# Side-chain substitutions in a minibinder against Prp

The target is the ribosomal processing cysteine protease Prp from Congzhengia.

Target sequence: MTEICVYRKNKDIVKYSVSGHTGFGPAGEDIVCAAVSALCQAALNGLTDVVGIKAGFEVREGYLACIIPETISEPERRDADILLKTLVLSLKDLEEQYGDYITITELEV

Starting binder sequence: SEEEIRRILERLKAIFRRMDELLRVMQSDDEEARERARREQRRLFAEAVALLARLFALLAEQARENQ

This is the structural model for those sequences.
Amino acid sequence: MTEICVYRKNKDIVKYSVSGHTGFGPAGEDIVCAAVSALCQAALNGLTDVVGIKAGFEVREGYLACIIPETISEPERRDADILLKTLVLSLKDLEEQYGDYITITELEV
Amino acid sequence: SEEEIRRILERLKAIFRRMDELLRVMQSDDEEARERARREQRRLFAEAVALLARLFALLAEQARENQ
């Protein structure tokens, strides 16, 4: 089971976390977990290497959180929002089809 | 084959574990270590994407054989 949390302040996504993405399970669960992990990494690459923001990370066994700094510029926020909304859209599409393997929780901070 | 699918999934998990570890290095004060970690992470991500593509091809092939 891969668990994703999306943290918003107003409408802005300010943090996301992924857990259970590195565990073993049945092949069907592992395939979905790998897809989720690749999507999350693609978004992280976009934030750091395309938009160029200095994201914060919390990393523990089977847990990753990416924190978007409050100090980014308005153009950087706009670009980050596009990446993050695309990530959430894609993860929700996976949850719709594979809800036994992935859950998404959205939280206001 | 099922054996190849299993090997791909095991490699993918190892890749994502390693990429998580590299994020810790990317937060260090050592600029050279951060740069090396970024290069390795991007190389591993490219391998992961190629493996996912191979995995989907194998699954599609398996579905056709079951018709």

All structures and outcomes described here are computational predictions, not measurements.

## Contacts along the two binder helices

The predicted grip of the R38K/L55Y variant on the target loosens relative to the starting design, which serves as the template. In the template, binder R38 on helix 2 forms a salt bridge with target D49, and binder L55 grazes target I31. The variant cannot be placed reliably on the target, so neither the shorter lysine nor the bulkier tyrosine can be singled out. The template is kept.

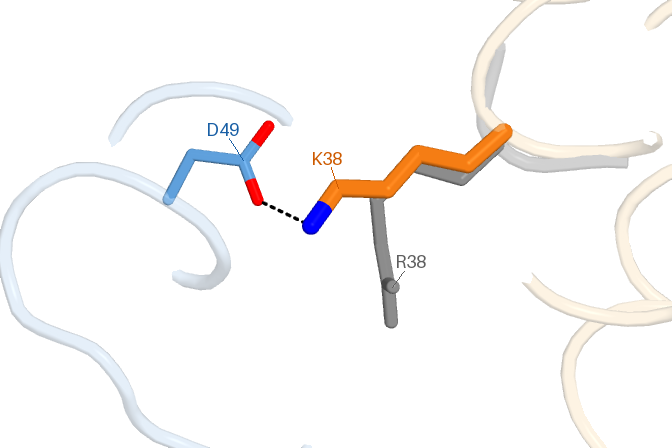
R38K is shown near target D49, with the old side chain in gray, the new one in orange and target residues in blue. Only one of the repeated predictions is pictured each time, with dashes for its possible hydrogen bonds; the description keeps to bonds found in a majority of the models.

The D20N variant is predicted to bind about as strongly as the template. Binder D20, on helix 1, hydrogen-bonds to target H21, whereas the neutral asparagine only brushes target V59 and L64. Binder K13 also loses its packing against target F24, and binder R17 its contacts with target T22. These losses appear to cost little, but the substitution brings no advantage and is not adopted.

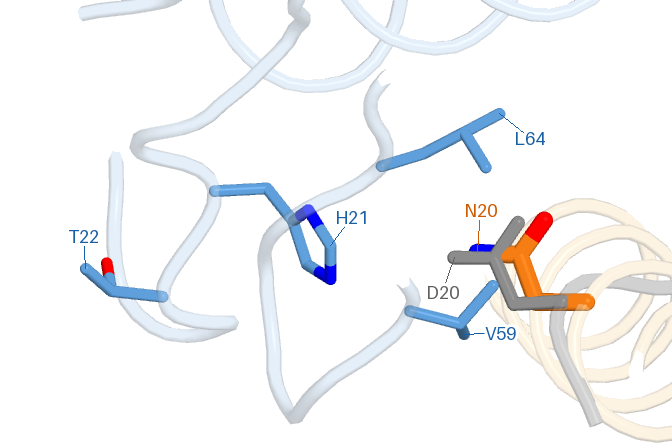
D20N is shown with target H21, T22, V59 and L64.

When you put L23I into the binder, predicted affinity roughly holds. On helix 1, isoleucine rests against the same target strand residues as leucine, F57, V59 and L64, and binder L52 gains contact with target A34. This hydrophobic patch seems to accept either branching pattern. The template retains leucine.

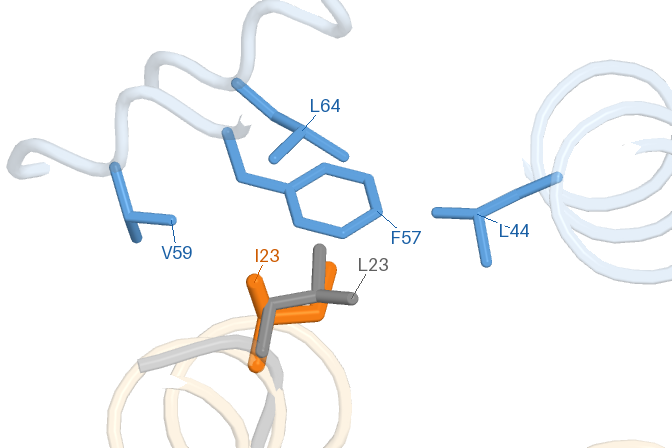
L23I is shown with target L44, F57, V59 and L64.

Computed binding places F16M/M19F/L55M below the template. On helix 1, binder F16 lies across target helix residues A34, S37 and A38, and binder M19 meets target Q41; binder L55 is peripheral. Moving the aromatic ring from position 16 to 19 may spoil the fit, but the prediction gives no dependable arrangement to inspect. All three substitutions are discarded.

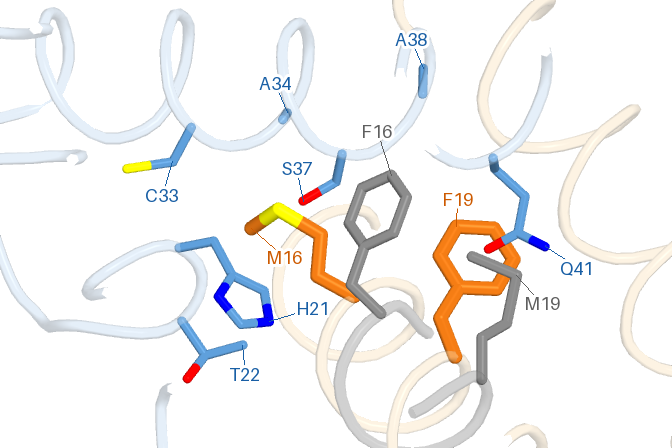
F16M and M19F are shown with target residues including A34, S37, A38 and Q41.

## Around target Q41 and the neighboring strands

When Q41R is modeled, the complex is greatly stabilized. The binder's Q41, on helix 2, packs against and hydrogen-bonds to the target's Q41, which happens to share its number. Arginine keeps a hydrogen bond to that residue and also reaches target N45, probably because it is longer and offers more donors. Target Q41 additionally gains packing from binder F16 and a hydrogen bond from binder D20, which now lies against target L64. This variant becomes the template.

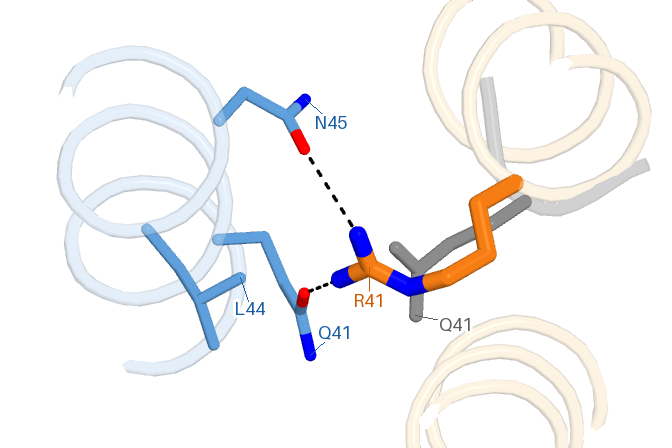
Binder Q41R is shown with target Q41, L44 and N45.

For R7E/D20N/L52G, the predicted outcome is essentially no change in affinity. Binder position 7 has no persistent contact with either charge, and glycine removes the faint contact of binder L52 with target A34 and A38. Binder N20 gives up the hydrogen bond to target H21 but preserves the one to target Q41, along with packing against target L64. The H21 bond again looks dispensable, and the template stands.

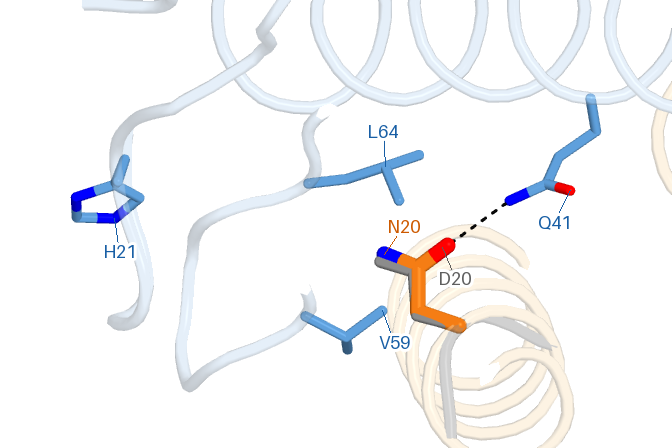
D20N is shown with target H21, Q41, V59 and L64.

The predicted grip of the L23N variant loosens sharply. Binder L23 sits among target L44, F57, V59 and L64. Asparagine keeps only L44 and F57 of these and hydrogen-bonds to target Q41, which loses its contacts with binder F16 and D20. Binder R41 gains polar contacts with target T48 and D49, but these apparently cannot offset the cost of placing an amide in a hydrophobic patch. Leucine stays.

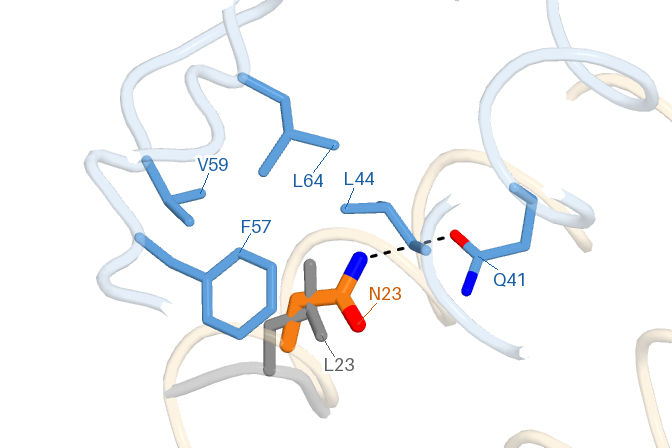
L23N is shown with target Q41, L44, F57, V59 and L64.

## The surfaces near target D30 and D49

The L9H/R38H/F45L variant is expected to bind far less strongly than the template. Binder L9 on helix 1 covers target A27, D30 and I31, while histidine contacts only D30, adding a hydrogen bond. Binder H38 replaces the salt bridge to target D49 with a hydrogen bond, and binder L45 meets target A38, Q41 and A42 as phenylalanine does, but with a smaller side chain. Reduced hydrophobic coverage is a plausible cause, although the effects cannot be separated. None is carried forward.

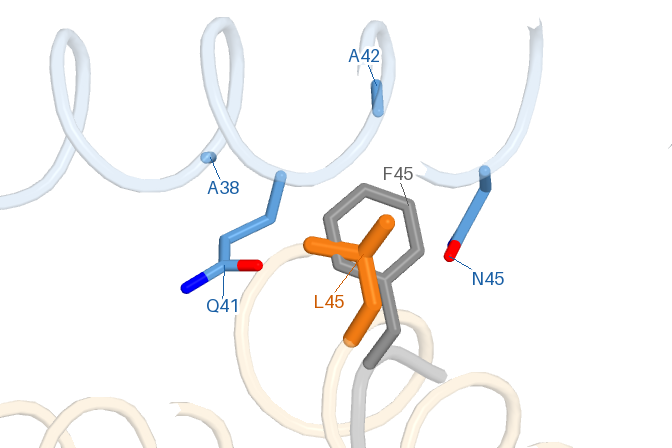
F45L is shown with target A38, Q41, A42 and N45.

When you put R42N into the binder, predicted affinity falls. Binder R42 on helix 2 forms a salt bridge with target D49, whereas the short, neutral asparagine only skims target N45. The lost charge pair is the likely explanation, and arginine is retained.

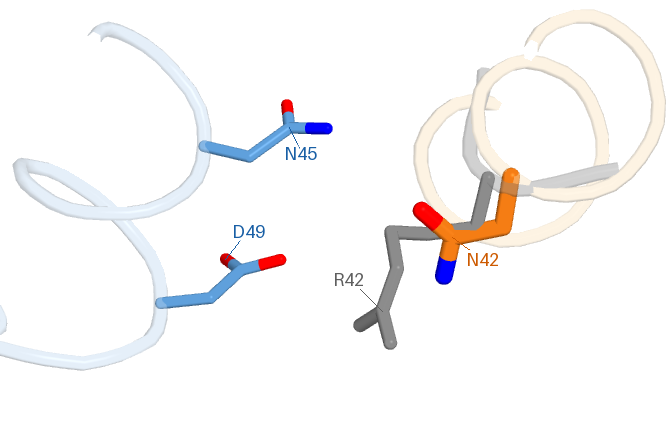
R42N is shown with target N45 and D49.

Computed binding places K13F above the template. Binder K13 on helix 1 forms a salt bridge with target D30, hydrogen-bonds to the backbone of target G23 and rests against target F24. Phenylalanine instead spreads over target T22, G23, D30, C33 and A34, suggesting that covering this partly nonpolar surface is worth more than the lysine's polar bonds. Elsewhere, binder M26 gains contact with target T48, and binder D20 loses its bond to target H21. K13F joins the template.

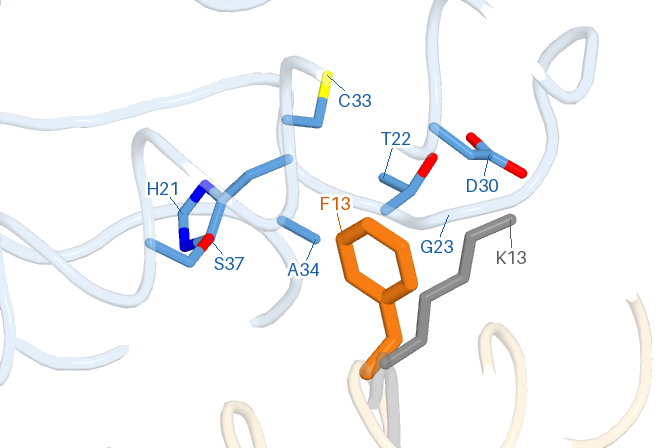
K13F is shown with target residues including T22, G23, D30, C33 and A34.

When F13W/L23H is modeled, the complex is severely destabilized. Although larger, binder W13 keeps only target C33 and A34 of the phenylalanine's partners. Binder H23 hydrogen-bonds to target Q41 and touches target L44 and F57 but leaves L64, and binder R24 loses its hold on target V59. The histidine recalls the polar L23N substitution, though a poorly fitting tryptophan could also contribute. Both are set aside.

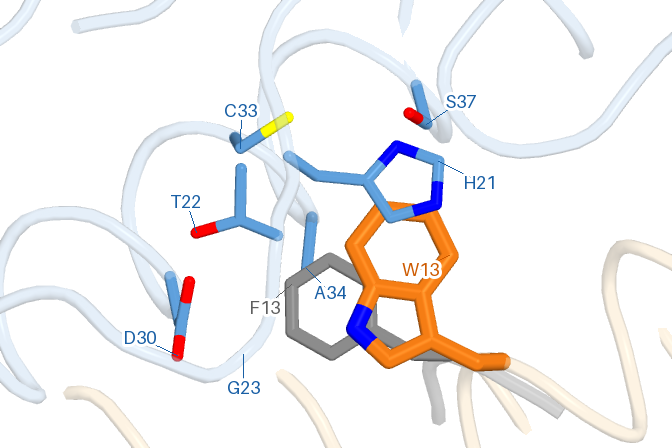
F13W is shown with target residues including T22, G23, D30, C33 and A34.

## The center and rim of the interface

For E21Y/R41V, the predicted outcome is a large loss of affinity. Binder E21 on helix 1 only grazes target V59, whereas binder R41 hydrogen-bonds to target Q41 and N45. A valine side chain cannot make those bonds, so it is the likelier cause, but the variant has no reliable modeled position and the tyrosine is not tested alone. The template is unchanged.

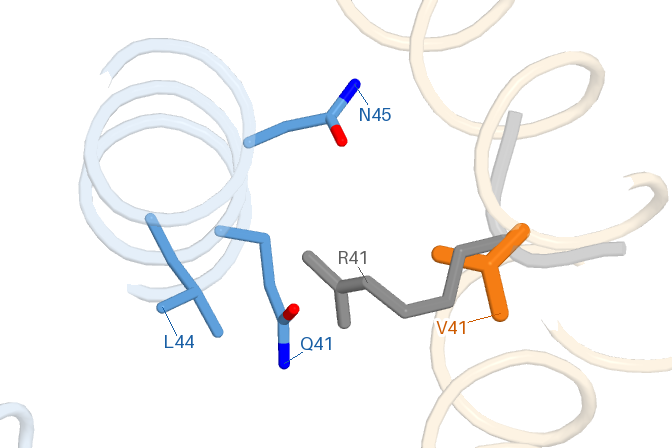
R41V is shown with target Q41, L44 and N45.

The predicted grip of the S28N/F56A variant tightens. Binder S28, in the loop between the helices, lightly touches target K54, and its replacement makes no lasting contact. Neither phenylalanine nor alanine at binder position 56, on helix 2, steadily engages the target. The contacts do not explain the gain, but both substitutions enter the template.

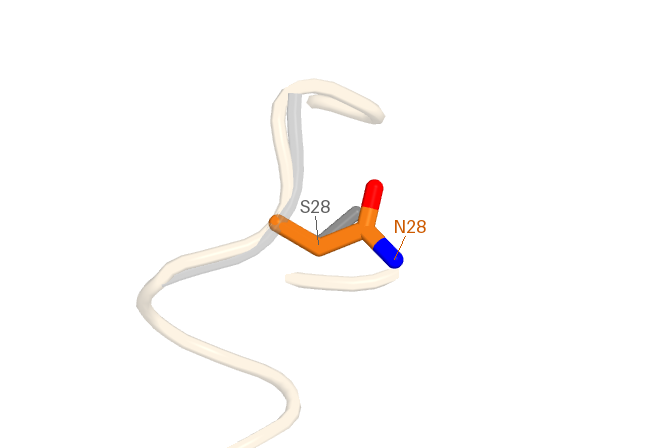
S28N is shown with no target residue near enough to be drawn.

The D20Y variant is predicted to bind much less strongly than the template. Binder D20 hydrogen-bonds to target Q41, and tyrosine exchanges that bond for packing against target H21, Q41 and L64. Binder F13, F16 and L23 lose contact with target T22, Q41 and L64, respectively. The large ring probably makes room for itself at its neighbors' expense, and it is not adopted.

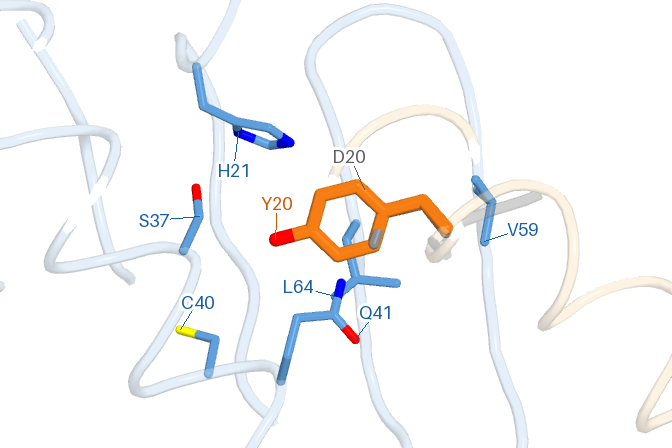
D20Y is shown with target residues including H21, Q41 and L64.

When you put D20N/R24L/R38M into the binder, predicted affinity rises. Binder N20 keeps the hydrogen bond to target Q41 and adds packing against target V59 and L64. Binder L24 on helix 1 still rests on target V59, without the arginine's bond to its backbone. Binder M38 lies against target D49, as does R38, which has no salt bridge in this template. A close approach of like charges, binder R34 and target K54, also disappears.

Uncharged side chains may suit the hydrophobic strand surface better, but no single substitution can be credited, and D20N alone has little effect in the starting design. All three pass into the template.

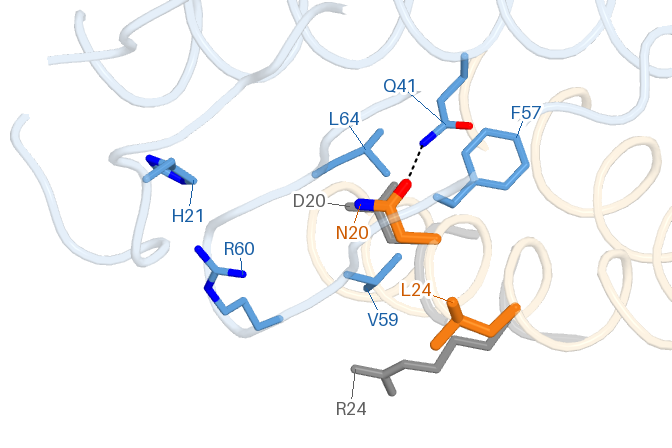
D20N and R24L are shown with target residues including Q41, V59 and L64.

## Helix 1 beside target A34

Computed binding places L12K/R42F far below the template. Binder L12 makes only glancing contact with target A34, while binder R42 supplies a salt bridge to target D49. No trustworthy arrangement of the complex emerges. Loss of the bridge would agree with the R42N result, although a lysine beside the nonpolar A34 may also be unfavorable. Neither substitution is kept.

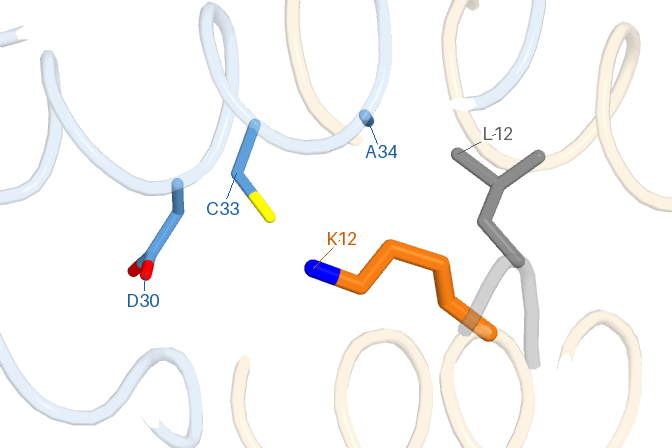
L12K is shown with target D30, C33 and A34.

When F13K/M19Q is modeled, the complex is destabilized. Binder K13 recovers its salt bridge with target D30 but lacks the ring's packing against target H21, C33 and A34. Binder Q19 meets target Q41 much as methionine does. The result is consistent with the preference for phenylalanine seen in K13F, though M19Q may share the responsibility. The template is retained.

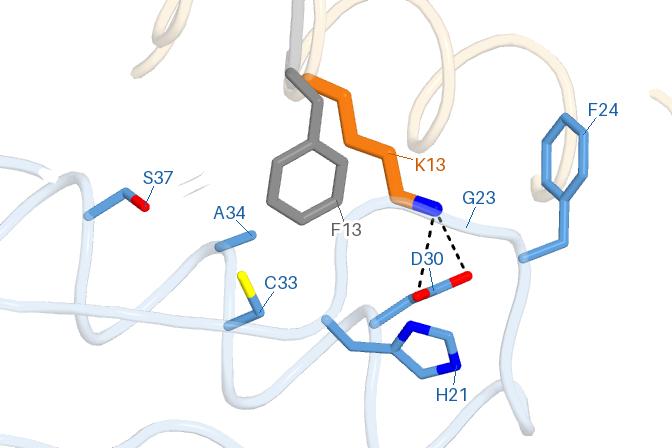
F13K is shown with target residues including H21, D30, C33 and A34.

## The interface as a whole

The best design carries K13F/D20N/R24L/S28N/R38M/Q41R/F56A. It is predicted to bind far better than the starting design, and its interface is modeled with confidence.

Final binder sequence: SEEEIRRILERLFAIFRRMNELLLVMQNDDEEARERAMRERRRLFAEAVALLARLAALLAEQARENQ

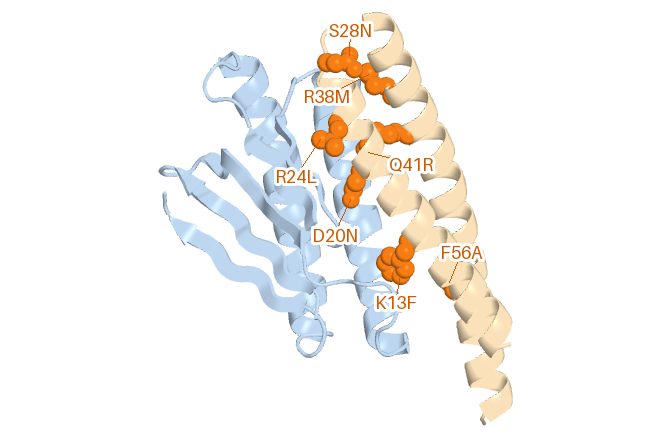
The final complex is shown with the target in pale blue, the binder in pale orange and the side chains that differ from the start as orange spheres.

On binder helix 1, the predictions favor a largely hydrophobic face: phenylalanine at 13 over target C33 and A34, and leucine or isoleucine at 23 against target F57 and L64. Between them, position 20 suits a compact asparagine or aspartate that can hydrogen-bond to target Q41. On helix 2, they favor arginine at 41 to link target Q41 and N45, and arginine at 42 to pair with target D49.

Binder L9, F16, M19 and F45 add packing along the target's helical surface and appear worth keeping, although they are altered only in combinations. The same caution applies to the value of binder L24, N28, M38 and A56. The predictions disfavor a polar residue at binder position 23, a bulky ring at 20, and replacements at 41 or 42 that give up the arginines' polar contacts.